Changes to a minibinder against a bacterial DUF596 domain-containing protein

The target is a bacterial DUF596 domain-containing protein: MSEFQRLFAGRLWSVMSWEQLDAFWKRIGGEGWYVYAVGESVPAAPVTPEALAAFIEKIDALLRREHHHDYCGIVYADDLETPTFVKIFDPNNLGVSCGFSDNPPLPGWILSRVPPEDLKPAAPLPEGRRRWWRALFG

The starting binder is: SRDDRIYLKGKKEAIRVIRQRKAAGEKVTYNDVIEIAREVYDKLGATNQHIEIMIEYALPHLVKVMRQ

Predicted complex (target, then binder):
């Protein structure tokens, strides 16, 4: 089992409040981060620090705008102080029609120090999420 | 499905625990809600991956109960 698969299936901790999320983002920066939009091409290399910062700014705005609650709860990390693996769930696409059988909803995005692997989502991505991603990364 | 039954059973149990603590005069925080839900779903046999999603789906309902 790869390191990516181990982190993905392992225990992760929730960022519980929007204030905690502000502090959390500051722990993610610099070189060596992969940014993976689940359902798009698996990144072959880490993004530049500038691209990472741009992604964080845009995803933070998206989550606050679309997750209509005064709490977060949709960002999970392997370690809240020194993160190396982060799941970000899309508040607009939680797989409402799928239920919880053998195919739990996948996160919308993953930030990772280790190379990601294709999670092979079963359904086509929402057009709005695909457009959002491609406006940022092309 | 088995996981759908786990989700529903866990949500009901987490609500019960939250209400029980509030009736006892305890302050139930957002962090308490997450920990209650995690423990409940873990005891019901959900995998880590399912626990994340089950909590995410249950959380709006649990927070409403917390704030009542």

All structures and binding effects described here are computed predictions, and none has been measured in a laboratory.

What happens when Asp4Lys reverses a charge in the binder's first helix? Predicted binding hardly moves, and the starting design remains the incumbent. Aspartate hydrogen-bonds to the backbone of target Phe100, whereas lysine only grazes that residue, which suggests that the bond is dispensable.

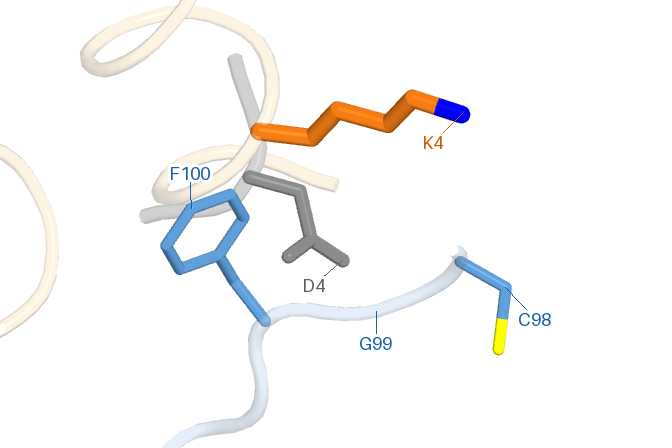
Asp4Lys is shown with the old side chain in gray, the new one in orange, and target Cys98, Gly99 and Phe100 in blue. Only one of the repeated predictions is pictured each time, with dashes for its possible hydrogen bonds; the text follows the consensus of the predictions, so the two can differ.

What about Asp3Ile, next door? This mutant is predicted to bind more tightly and becomes the incumbent. Aspartate touches target Phe100 but lies near the target's negatively charged Asp102, while isoleucine rests against Phe100 and Ser101. Relief of that repulsion probably helps, as may placing a nonpolar side chain beside an aromatic ring.

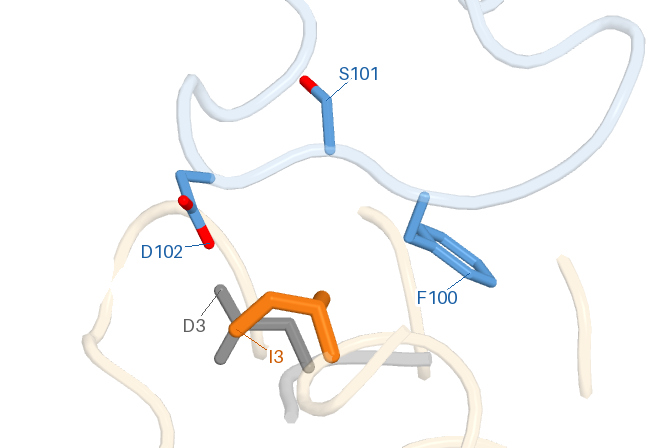
Asp3Ile is shown beside target Phe100, Ser101 and Asp102.

How does the second helix respond to Ile34Phe? The change is predicted to stabilize the complex greatly and is carried forward. Isoleucine reaches only target Met16, but the ring also meets Trp13, Ser14 and Tyr76, apparently covering more of this partly aromatic patch. Nearby, binder Glu35 trades a salt bridge with target Arg11 for a hydrogen bond to Trp13.

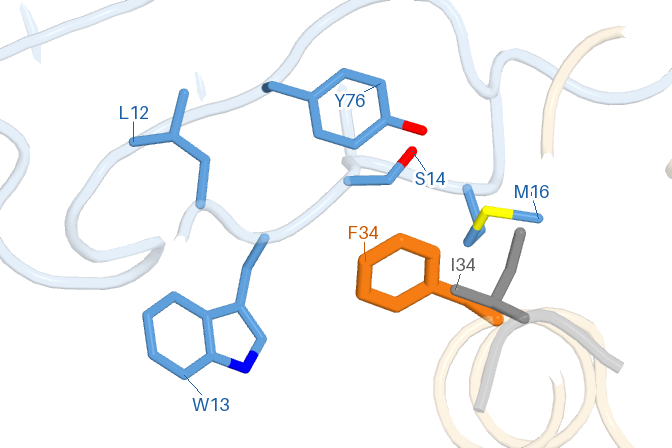
Ile34Phe is shown with target Trp13, Ser14, Met16 and Tyr76.

What does a ring do in the third helix, with Val63Tyr? It is predicted to be harmful, so valine stays. Tyrosine keeps valine's contact with target Tyr71 and adds Met16, but binder Tyr30 loses target Tyr71 and picks up Ser17. The larger side chain may be crowding a neighbor out of place.

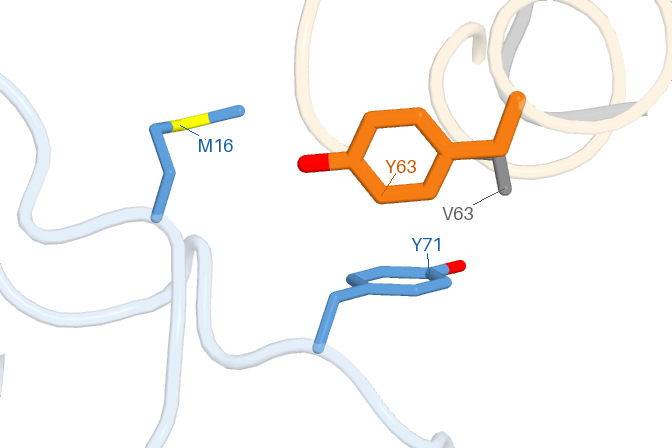
Val63Tyr is shown with target Met16 and Tyr71.

How do Asp4Leu, Tyr7Val and Glu52Ile fare together? The mutant is predicted to bind far more weakly and is set aside. Both new first-helix residues still touch target Phe100. In the third helix, isoleucine retains contact with target Tyr76 and Phe89, but Glu52's salt bridge to target Lys87 and its backbone hydrogen bond to Tyr76 disappear. That loss is a plausible cause, though the three changes cannot be separated.

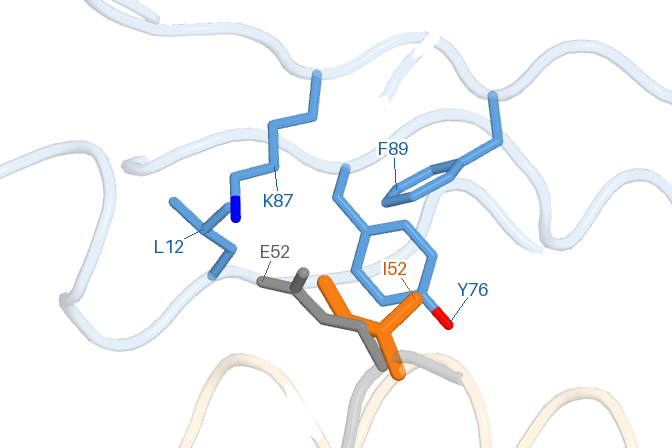
Glu52Ile is shown with target Leu12, Tyr76, Lys87 and Phe89.

And if Glu52Leu comes with Tyr30Asn and Asn31Phe? This combination is predicted to destabilize the complex severely, and the incumbent stands. Leucine reaches target Leu12 but cannot pair with Lys87. In the second helix, binder position 30 loses target Tyr71, and position 31 gives up a hydrogen bond to target Gln20 for glancing contacts. Any of these losses may contribute.

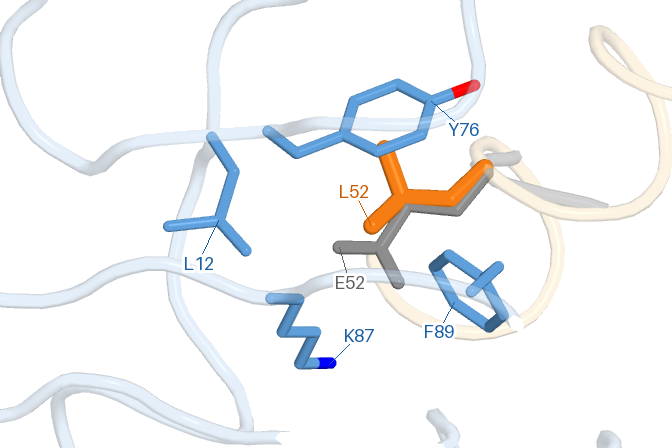
Glu52Leu is shown among target Leu12, Tyr76, Lys87 and Phe89.

What of Glu52Gln, alongside Asn31Leu and Glu56Trp? The mutant is inferior by the score and is dropped. Glutamine keeps the backbone bond to target Tyr76 and replaces the Lys87 salt bridge with a hydrogen bond, perhaps softening the loss of charge. Binder Leu31 has no stable partner, while Trp56 extends from target Leu94 to His67 and Ile74. The wider contact evidently does not rescue this combination.

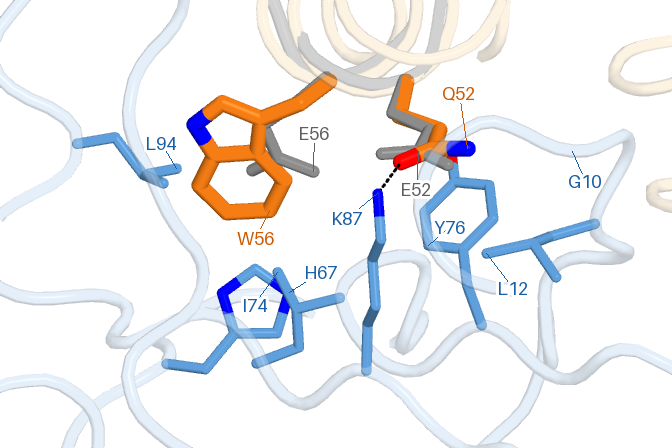
Glu52Gln and Glu56Trp are shown with target His67, Ile74, Tyr76, Lys87 and Leu94.

Where do Phe34Met, Asn48Ser and Tyr57Gln take the design? They are predicted to be very harmful, and none is kept. Methionine loses the ring's contacts with target Trp13 and Tyr76. In the third helix, the shorter serine forfeits hydrogen bonds to the backbone of target Ala9 and Gly10, and glutamine loses target Leu94 and the bond to the Val96 backbone. Loosening several patches at once may explain the size of the drop.

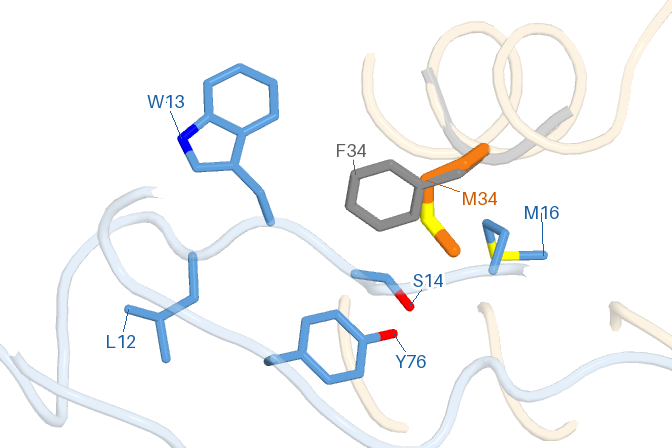
Phe34Met is shown with target Trp13, Ser14, Met16 and Tyr76.

What follows from Arg38Tyr, His50Asn and Met54Leu? The set is predicted to be harmless but offers no gain, so the incumbent stays. Tyrosine in the second helix removes a positive charge beside target Arg11, which now pairs with binder Glu35. In the third helix, asparagine loses histidine's bond to the backbone of target Ser101, while leucine preserves contact with Phe100. Gains and losses may cancel.

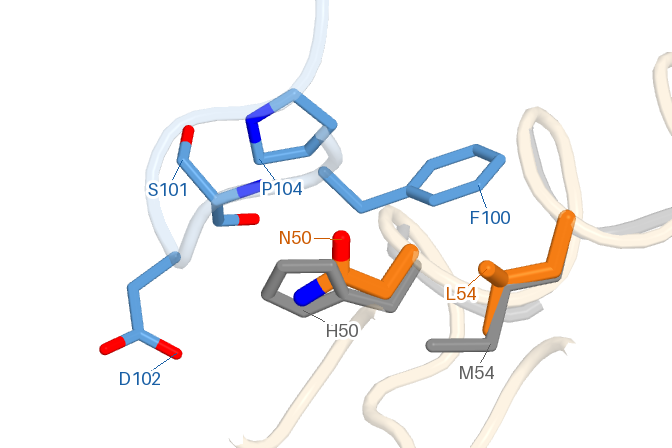
His50Asn and Met54Leu are shown with target Phe100, Ser101, Asp102 and Pro104.

What would you expect from Asp4Lys, Tyr30Leu and Phe34Ala? By the score, this mutant is about level with the incumbent, which is retained. Binder Lys4 touches target Phe100, and Leu30 preserves contact with target Met16 and Tyr71. Alanine keeps only Met16 among the ring's partners. Given the large predicted benefit of Ile34Phe, the contacts do not explain this tolerance, and it warns against blaming Phe34Met alone for the earlier drop.

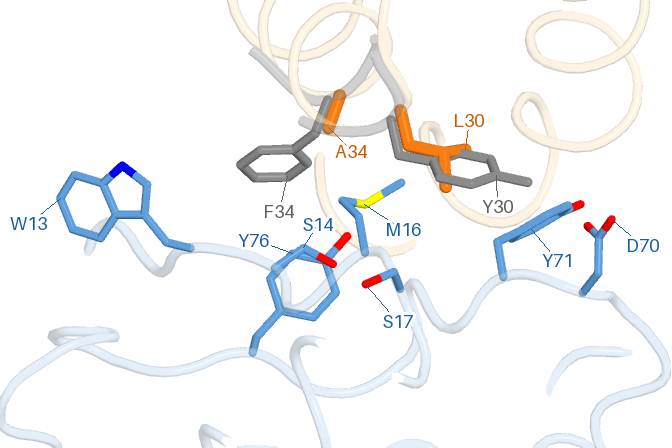
Tyr30Leu and Phe34Ala are shown with target Trp13, Met16, Tyr71 and Tyr76.

How about Asn48Gln, His50Asp and Tyr57His, all in the third helix? Predicted binding is essentially unchanged, and so is the incumbent. Glutamine bonds to the backbone of target Leu12 in place of Ala9 and Gly10, which may be a fair exchange. Aspartate only brushes target Pro104, and histidine keeps just Phe100, suggesting that the original hydrogen bonds at binder positions 50 and 57 are not essential.

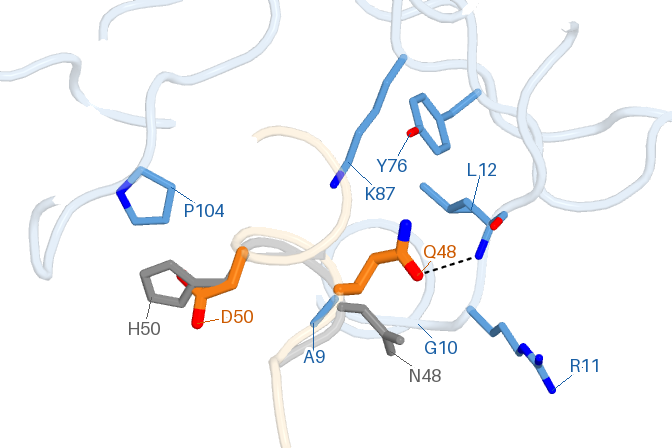
Asn48Gln and His50Asp are shown with target Ala9, Gly10, Arg11, Leu12 and Pro104.

What does Asp4Gln do on its own? It is predicted to be harmless, with no advantage that would carry it forward. Glutamine lies against target Phe100 instead of bonding to its backbone. Taken with the lysine result, this implies a permissive position.

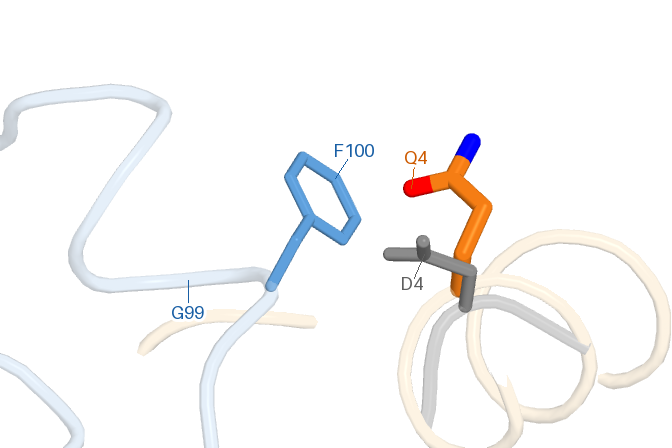
Asp4Gln is shown beside target Gly99 and Phe100.

How does the interface take Arg38Trp, Glu52Met and Ile53Trp? The mutant is predicted to bind about as tightly as the incumbent and does not replace it. Methionine loses the salt bridge to target Lys87, but binder Trp38 removes the repulsion with target Arg11. Binder Trp53 gives up target Phe89, spreads along the loop around Phe100 and bonds to the Leu94 backbone. These gains may compensate, or methionine may simply suit position 52 better than the other replacements do.

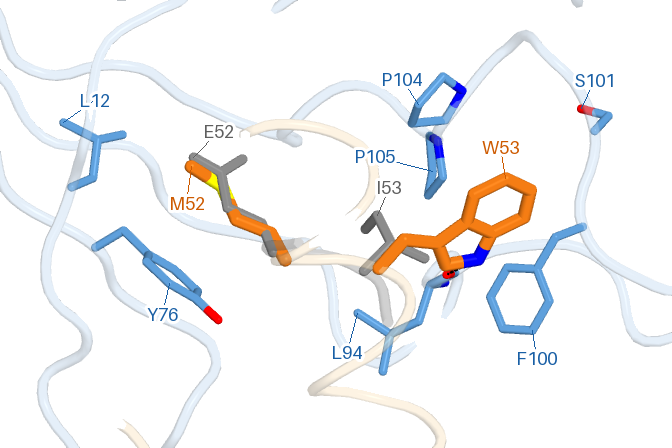
Ile53Trp and Glu52Met are shown with target Leu12, Tyr76, Leu94, Phe100 and Pro105.

What happens when Arg38Tyr is combined with Glu56Ile and Tyr57Asn? The mutant is superior by the score and becomes the incumbent. Where glutamate touches only target Leu94, isoleucine also meets Ile74, Tyr76 and Phe89, a largely hydrophobic cluster that should suit it. Asparagine stays against target Phe100 and bonds to the backbone of Leu94 instead of Val96. Tyrosine again removes the like charge near target Arg11, which pairs with binder Glu35. The isoleucine's fit is an attractive explanation, but no mutant isolates it.

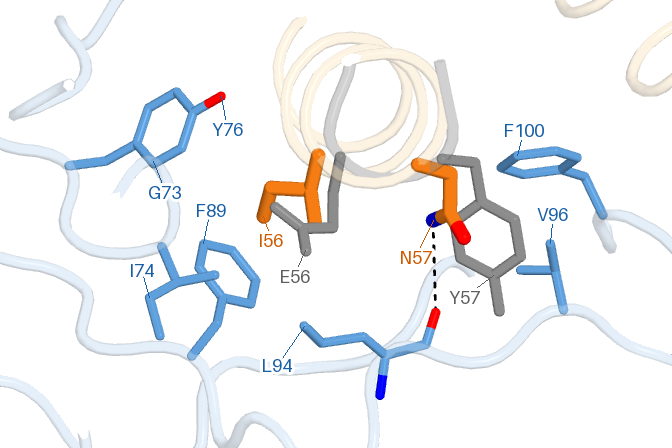
Glu56Ile and Tyr57Asn are shown with target Ile74, Tyr76, Phe89, Leu94 and Phe100.

What is the effect of Asn31His? It is predicted to leave the complex about as stable, so asparagine remains. Histidine loses the hydrogen bond to target Gln20 and finds no lasting contact, implying that the bond contributes little.

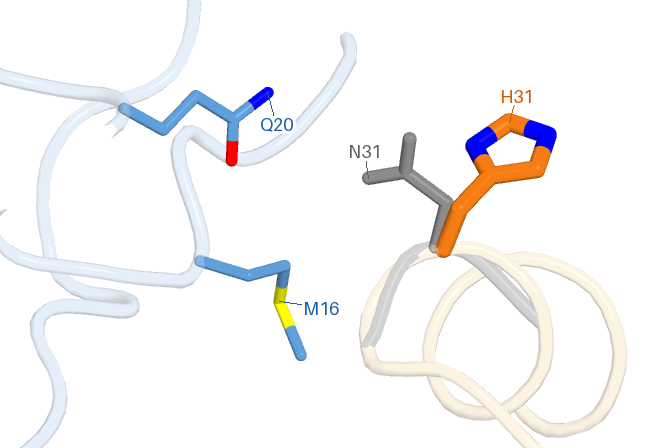
Asn31His is shown with target Met16 and Gln20.

And Arg67Ile, near the binder's C-terminus? This change is predicted to be neutral and is not adopted. The salt bridge to target Asp70 vanishes with nothing in its place. An ion pair at a helix end may be too mobile or too exposed to water to matter much.

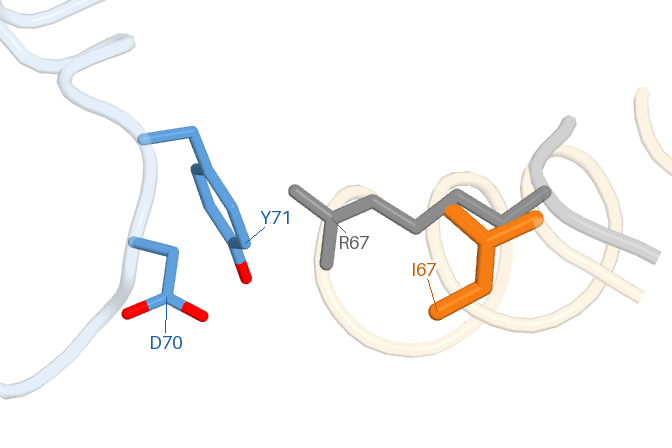
Arg67Ile is shown with target Asp70 and Tyr71.

The best design overall carries Asp3Ile, Ile34Phe, Arg38Tyr, Glu56Ile and Tyr57Asn, and is predicted to bind far more tightly than the start, with a confidently modelled interface: SRIDRIYLKGKKEAIRVIRQRKAAGEKVTYNDVFEIAYEVYDKLGATNQHIEIMIINALPHLVKVMRQ

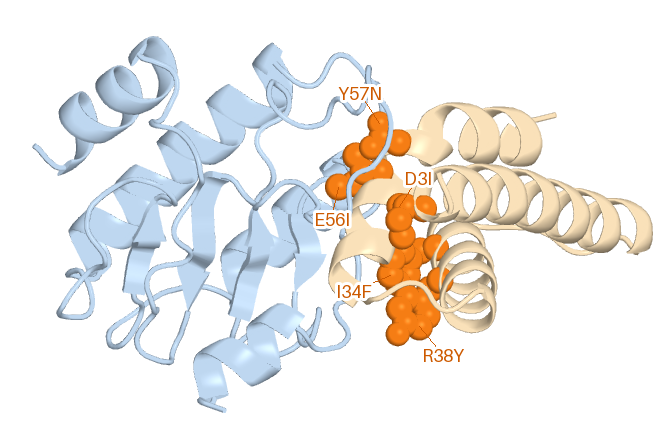
The whole final complex is shown with the target in pale blue, the binder in pale orange and the side chains that differ from the start as orange spheres.

So what does this target want from a binder? The predictions favor nonpolar side chains against its hydrophobic patches. The clearest evidence is for isoleucine at binder position 3, beside target Phe100, and for phenylalanine over isoleucine at 34, against target Trp13, Met16 and Tyr76, although alanine is tolerated there in one combination. They also favor, as a group, an uncharged residue at 38, isoleucine at 56 and asparagine at 57. Binder Tyr7, Ile53 and Met54 complete the nonpolar surroundings of target Phe100.

Among polar contacts, the predictions favor keeping binder Glu52 opposite target Lys87, since most mutants replacing it fall behind, though all carry other changes. More tentatively, they favor an amide at 48 that reaches the target backbone and a side chain at 30 that holds target Tyr71. Binder positions 4, 31 and 67 appear to allow more freedom. The things to avoid are tyrosine in place of the compact Val63, the loss of several anchoring contacts at once, and probably like charges facing target Asp102 and Arg11 from binder positions 3 and 38.